Minibinder mutations against a halobacterial RimK-type ATP-grasp protein

The target was an ATP-grasp fold RimK-type domain-containing protein from Halobacteria.

Target sequence: MTFEKPAGEYVAKDYYIWNGEPELNGDGDFYQELVPTNPVDYKYYAVNDGECIQTEGRRVTSKLYGPKRFLSKARARPGLTARLQRLVERTDLRGLGVDFVRDAENRFWAIDLNLAAGYRNTGLEPAICRSIRASLPE

Starting binder sequence: LPTYSDEELRRRLFDAHEAVSAYRRGRGVTRREAFDAVSSASDAQAAALLEDEDDGEDLPADLNVNFPPGADFWLRRR

The predicted pose of the binder on its target:
């Protein structure tokens, strides 16, 4: 991420974003160089349910090029999954989502870490409910 | 490669969330200050995510940590 607009193609983003869309070559609070790639985001989730860290993966269309649509479940990637589980353990977060994009050389770039990821229809909803219950008094 | 303790990982997330919140509310935090806090937290998270393991995953990163509304709930409190 950069404070100033990169020289090439870039994405502009705002902080505290639920109502903002990433914008190609626009203005924002900060910038990221565009990874030249297909228009697919790979979203991986990890939720601490109070007993273990549950994970899930999804493929969606990129919001940079149109409305976001669910494509499929992303395949399990044990190495990536273990890294996300460790990250949740080390940070003591309730959960996180990390967004990846694939470059022209088929490398998997981590581009976003979301502390309040959109978990709707992930299948992690029961784990989230357990996590909420575990954090309530009594 | 720099390494970060668990306490430092958490502290940077908390500080970045506070800086972003203050920036958004016009409470004397500049765009530069919010960027520096978020960049610092993001670098630490990326380093932790990318720590070398014998798992065969090579994950380049240009990471930003995003604090959407409700993020404070997900930053667990002691």
């Amino acid at each position: 991420m950069t404070f100033e607009k990169p020289a090439g193609e870039y994405v502009a983003k705002d902080y505290y974003i639920w109502n903002g869309e990433p914008e190609l070559n626009g203005d924002g609070d900060f910038y990221q160089e565009l990874v030249p790639t297909n228009p697919v985001d790979y979203k991986y989730y990890a939720v601490n349910d109070g007993e273990c860290i549950q994970t899930e993966g999804r493929r969606v269309t990129s919001k940079l090029y149109g409305p976001k649509r669910f494509l499929s479940k992303a395949r399990a990637r044990p190495g990536l999954t273990a890294r996300l589980q460790r990250l949740v353990e080390r940070t003591d977060l309730r959960g996180l989502g990390v967004d990846f994009v694939r470059d022209a050389e088929n490398r998997f770039w981590a581009i976003d870490l979301n502390l309040a990821a959109g978990y709707r229809n992930t299948g992690l909803e029961p784990a989230i409910c357990r996590s909420i219950r575990a954090s309530l008094p009594e | 490669l720099p390494t970060y303790s668990d306490e430092e990982l958490r502290r940077r997330l908390f500080d970045a969330h506070e800086a972003v919140s203050a920036y958004r509310r016009g409470r004397g935090v500049t765009r530069r200050e919010a960027f520096d806090a978020v960049s610092s937290a993001s670098d630490a998270q990326a380093a932790a995510l990318l720590e070398d393991e014998d798992d065969g995953e090579d994950l380049p990163a240009d990471l930003n940590v995003n604090f959407p509304p409700g993020a404070d709930f997900w930053l667990r409190r002691r």

All structures and mutation effects came from comparing computed models of the complex, and none was measured.

The first mutant, E51Q, kept about the same predicted affinity as the starting design. In a binder loop, E51 had formed a salt bridge with target R90, and the neutral glutamine hydrogen-bonded to the same arginine. A polar contact seemed sufficient here, even without the charge. The starting design remained the current lead.

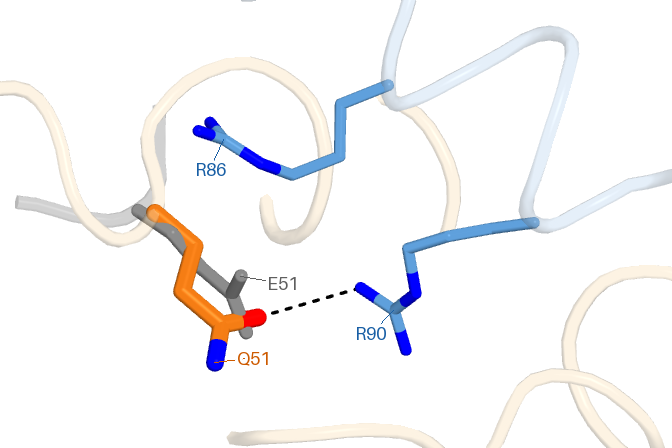
E51Q beside target R86 and R90, with the old side chain in gray, the new one in orange and target residues in blue. Each close-up shows one of several predicted models, with close polar atoms joined by dashes; some don't hold up in repeat predictions, and the text doesn't count them.

With N64Y, the binder's modelled hold on the target was stronger. In the binder's second strand, N64 had rested against target F30 and hydrogen-bonded to target D112. Tyrosine gave up the D112 bond but reached target M1, K13 and Y15 as well as F30, while the backbone stayed paired with target I111 and L113. The broader surface covered by the ring probably outweighed the lost polar contact. This mutant became the current lead.

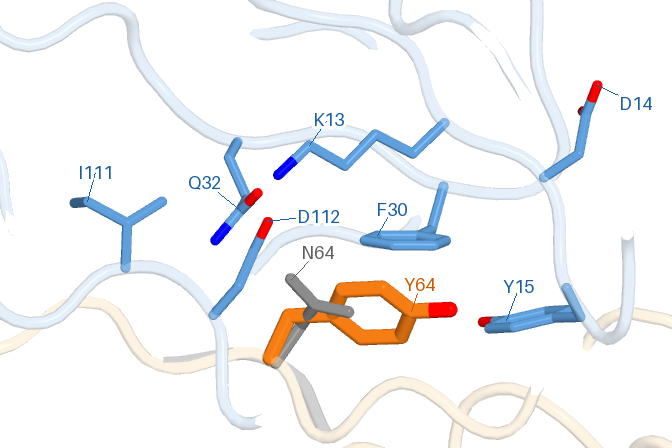
N64Y among target K13, Y15, F30, I111 and D112.

V65G was predicted to lower affinity sharply. The valine, also in the binder's second strand, had lain against target L113, and the mutant could not be placed reliably on the target. Glycine removes the hydrophobic side chain and makes a strand more flexible, either of which could have undermined this segment. V65 was kept.

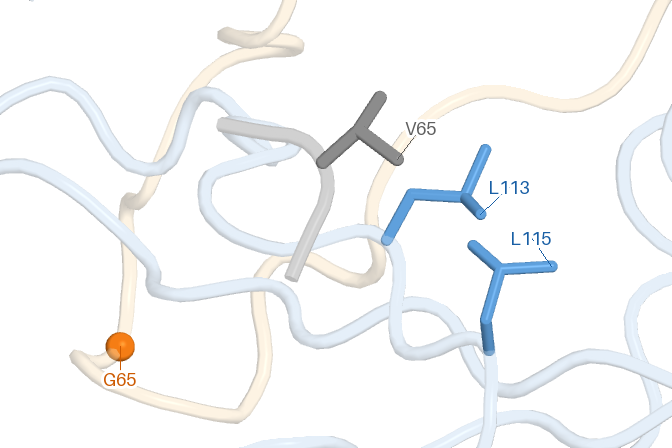
V65G overlaid on the earlier design's pose, with target L113 and L115.

R78F produced weaker predicted binding and was dropped. The arginine at the binder's C-terminus had made no consistent contact with the target, and phenylalanine only grazed target D92 and R94, charged residues that offer a ring little burial. Elsewhere, binder E53 lost its salt bridge to target R86, though the contacts did not show how the two changes were linked.

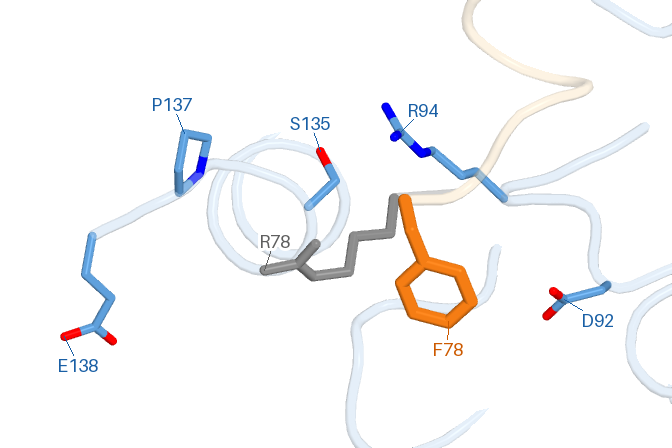
R78F with target D92, R94, S135, P137 and E138.

The A34I mutant's computed affinity was about that of the current lead. Alanine and isoleucine both touched target Y15 from the binder's second helix, so the added bulk found no new partner. Binder V20 and S21 lost their contacts in the target's Y15 and Y16 patch, while binder D52 gained a salt bridge to target R86. These shifts may have cancelled out, and the mutation was not carried forward.

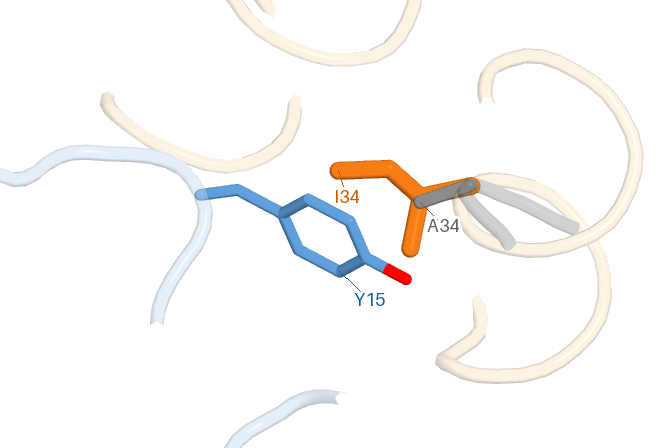
A34I next to target Y15.

In the F35Q mutant, the predicted grip on the target was weaker. From the binder's second helix, F35 had nestled among target M1, T2, F3 and F30. Of these, glutamine kept only F3, turning instead to target Y15 and the backbone of target D29. Its hydrogen bonds apparently did not repay the cost of putting a polar amide into a largely hydrophobic patch. F35 stayed.

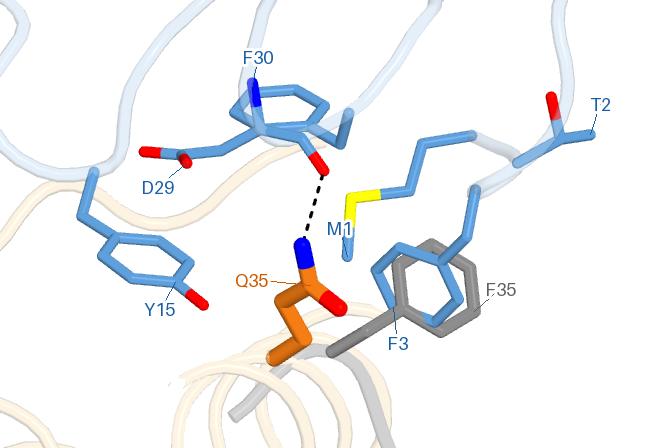
F35Q among target M1, T2, F3, Y15, D29 and F30.

F73E came out as strongly affinity-lowering in the prediction and was discarded. In the binder's third helix, F73 had leaned on target R94 and I132, with its backbone hydrogen-bonded to R94. The mutant gave no dependable bound structure. Although glutamate could in principle pair with the arginine, losing the ring and placing a charge beside the isoleucine was probably too costly.

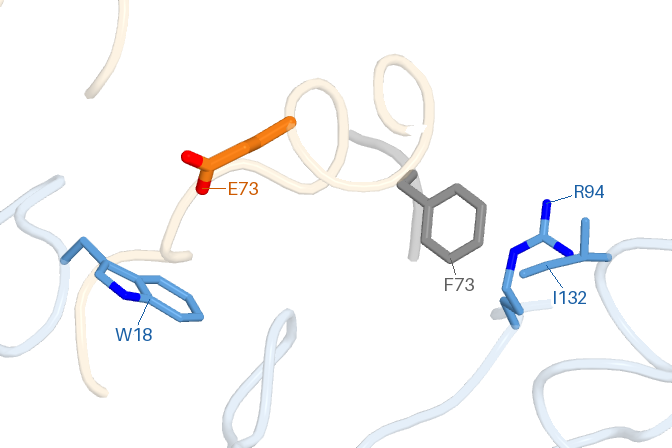
F73E overlaid on the earlier design's pose, with target W18, R94 and I132.

R31W led to much weaker modelled binding. From the binder's second helix, R31 had lain along target F3 and D29 and hydrogen-bonded to their backbone. With tryptophan, the binder's position on the target was uncertain. A rigid, bulky indole presumably could not reproduce the reach and hydrogen bonding of arginine, and the current lead was unchanged.

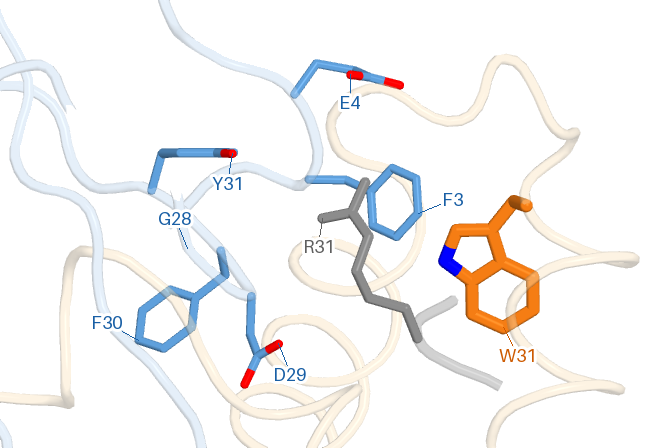
R31W overlaid on the earlier design's pose, with target F3, E4, G28, D29, F30 and Y31.

The Y64D mutant's predicted affinity fell steeply. Binder Y64 had covered target M1, K13, Y15 and F30, and no trustworthy complex emerged with aspartate in its place. Aspartate is too short to span that surface and is a poor strand former, and its charge may also have been repelled by target D112. The tyrosine was retained.

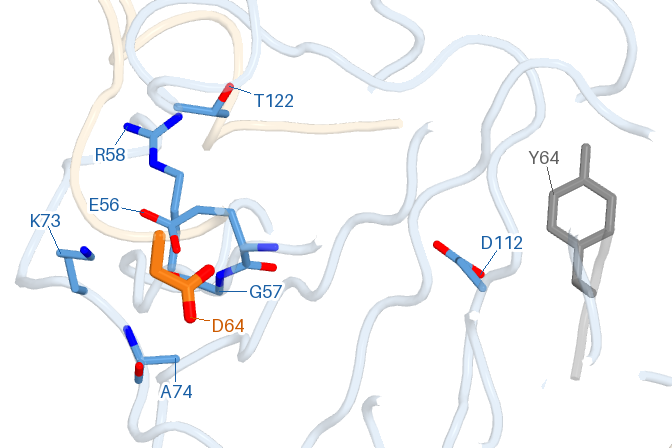
Y64D overlaid on the earlier design's pose, with target residues including E56, R58, K73 and D112.

With F73Q, the binder's computed hold weakened. Glutamine in the third helix only brushed target R94 and lost the ring's contact with target I132. The setback was smaller than with glutamate, which suggested that removing the hydrophobic ring carried one cost and adding a negative charge carried another. F73 was kept.

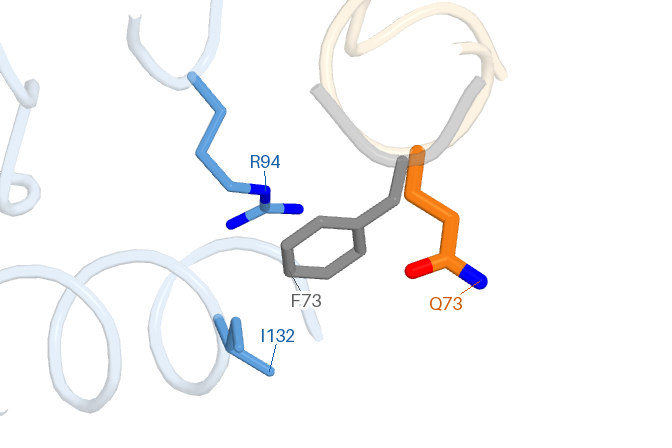
F73Q beside target R94 and I132.

L9M was predicted to reduce affinity greatly and was not adopted. In the binder's first helix, L9 had sat against target R90 and T91, and the mutant had no reliable placement. Methionine is also hydrophobic, though unbranched and more flexible. The shape of leucine may have mattered, but the contacts did not explain so large an effect.

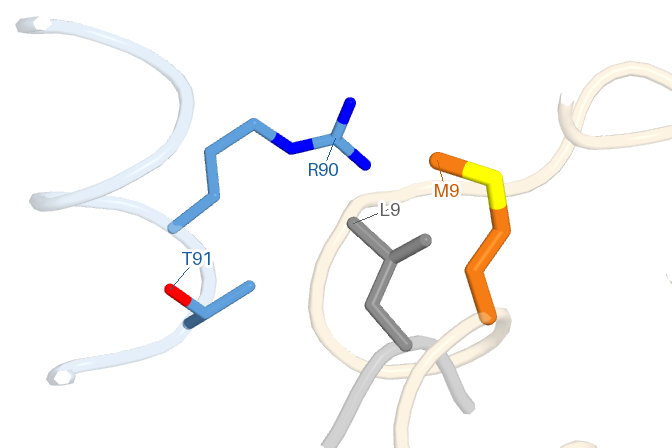
L9M overlaid on the earlier design's pose, with target R90 and T91.

Y64R gave weaker binding in the model. Arginine in the second strand still touched target M1 and F30 and formed a salt bridge with target D112. However, it lost the contact with target Y15 and the backbone pairing with target I111, and it brought a positive charge close to target K13. Together with asparagine and aspartate, it suggested that aromatic coverage was worth more here than a polar bond to D112. Y64 stayed in the current lead.

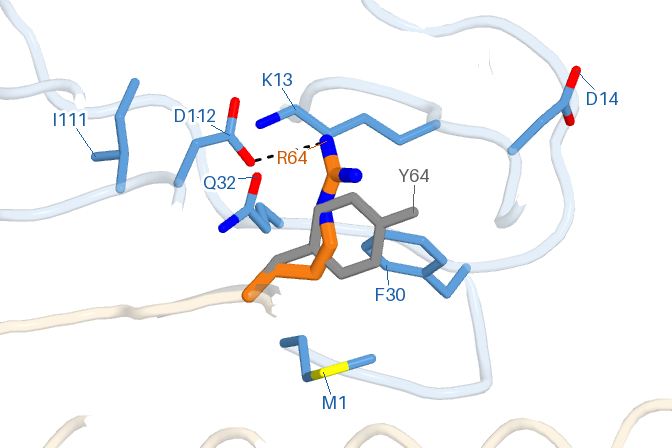
Y64R among target M1, K13, F30, I111 and D112.

The F35L mutant's expected affinity was roughly maintained. Leucine in the second helix kept target F3 and exchanged target M1, T2 and F30 for Y15, Y16 and D29. Glutamine had lost the same partners and fared worse than phenylalanine, so hydrophobic character seemed more important at this position than the exact set of neighbours. With no clear gain, the mutation was left out.

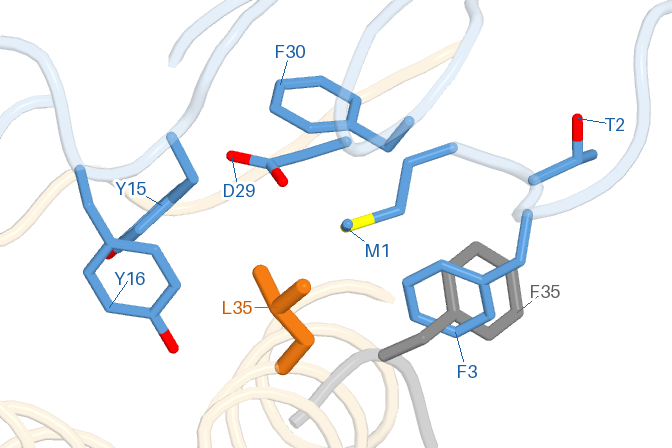
F35L among target M1, T2, F3, Y15, Y16, D29 and F30.

In the E53Y mutant, the modelled hold on the target was far weaker. E53, in the binder's acidic loop, had lain against target R83 and R86 in the current lead and formed a salt bridge with R86. The mutant could not be positioned with any certainty. The negative charge probably suited this arginine-rich target helix, although the bulk of tyrosine could also have interfered. E53 was retained.

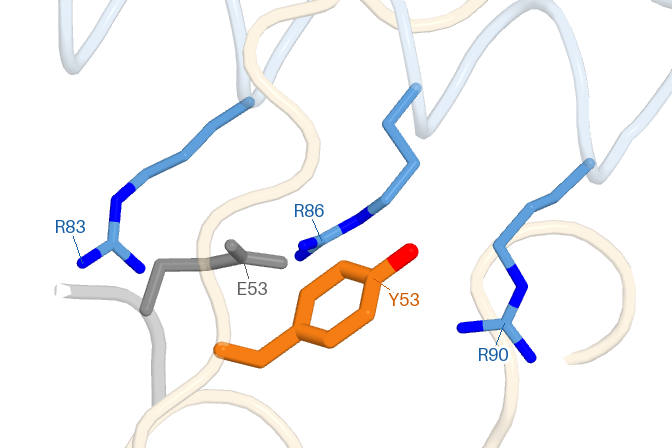
E53Y overlaid on the earlier design's pose, with target R83, R86 and R90.

P60R was predicted to enhance affinity. In the binder's first strand, proline had touched target R107, F108 and W109 and paired with the backbone of target A110. Arginine kept the R107, W109 and A110 contacts and added a backbone hydrogen bond with F108. Proline lacks a backbone NH, so replacing it probably extended the strand pairing enough to offset the like charge near R107. No other substitution was tried here to show whether arginine itself mattered. This mutant, which also carried N64Y, became the current lead.

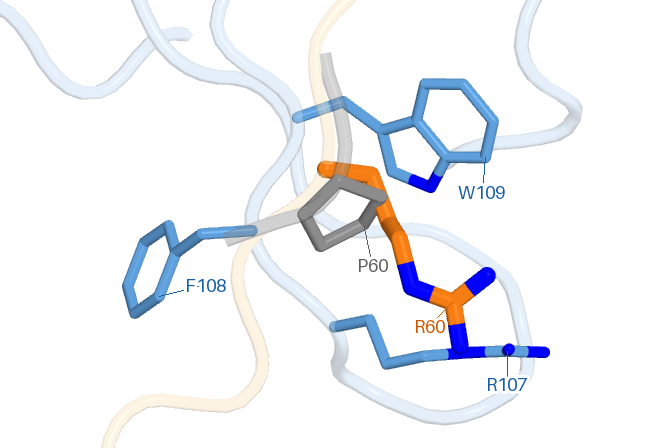
P60R alongside target R107, F108 and W109.

R31L resulted in weaker predicted binding and was not kept. Leucine in the second helix still touched target F3 and D29 but could not hydrogen-bond to their backbone, and binder Y23 also lost its contacts with D29. As with tryptophan, the result suggested that nonpolar contact could not stand in for the arginine's hydrogen bonds.

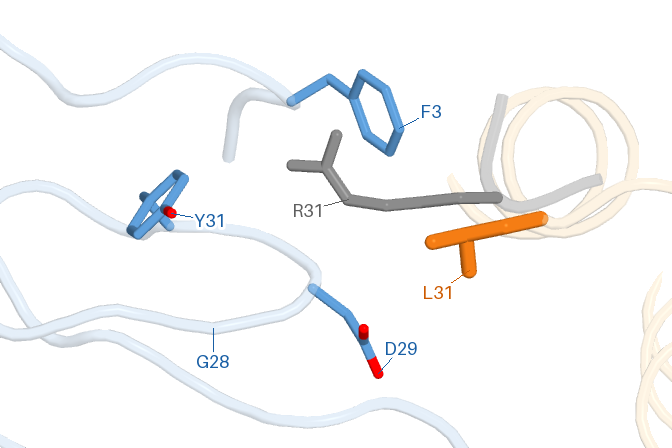
R31L near target F3, G28, D29 and Y31.

The best design overall carried P60R and N64Y. It was predicted to bind far better than the starting design, and its interface was modelled with confidence.

Final binder sequence: LPTYSDEELRRRLFDAHEAVSAYRRGRGVTRREAFDAVSSASDAQAAALLEDEDDGEDLRADLYVNFPPGADFWLRRR

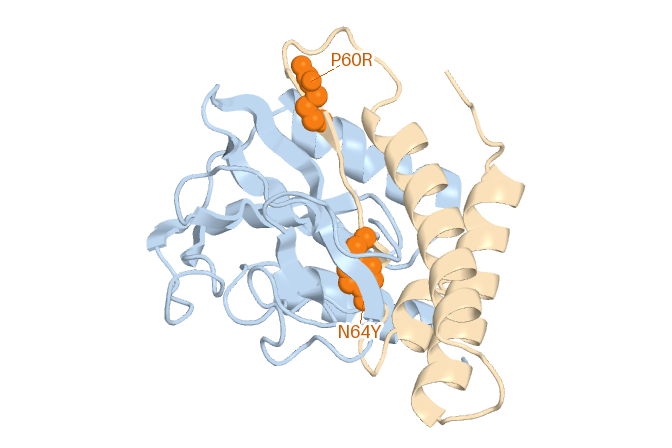
The whole final complex, with the target in pale blue, the binder in pale orange and the P60R and N64Y side chains as orange spheres.

Overall, the predictions favored a binder whose residues 60 to 66 paired backbone to backbone with the target from F108 to L115. Within that binder segment, they preferred arginine to proline at 60, probably for its backbone NH, along with an aromatic ring at 64 over target M1, Y15 and F30, and valine at 65 against target L113. Around it, they favored arginine at binder position 31 to bond with the backbone of target F3 and D29, phenylalanine or leucine at 35 near target F3, and phenylalanine at 73 against target R94 and I132. Along the target helix bearing R83, R86 and R90, they favored leucine at binder position 9 and glutamate at 53, while 51 tolerated a neutral amide.

The predictions disfavored glycine at binder position 65, either charge at 64, polar side chains at 35 or 73, and hydrophobic or aromatic replacements for binder R31, E53 or R78. Extra bulk at 34 brought no predicted benefit, and even the conservative change to methionine at 9 was poorly tolerated in the models.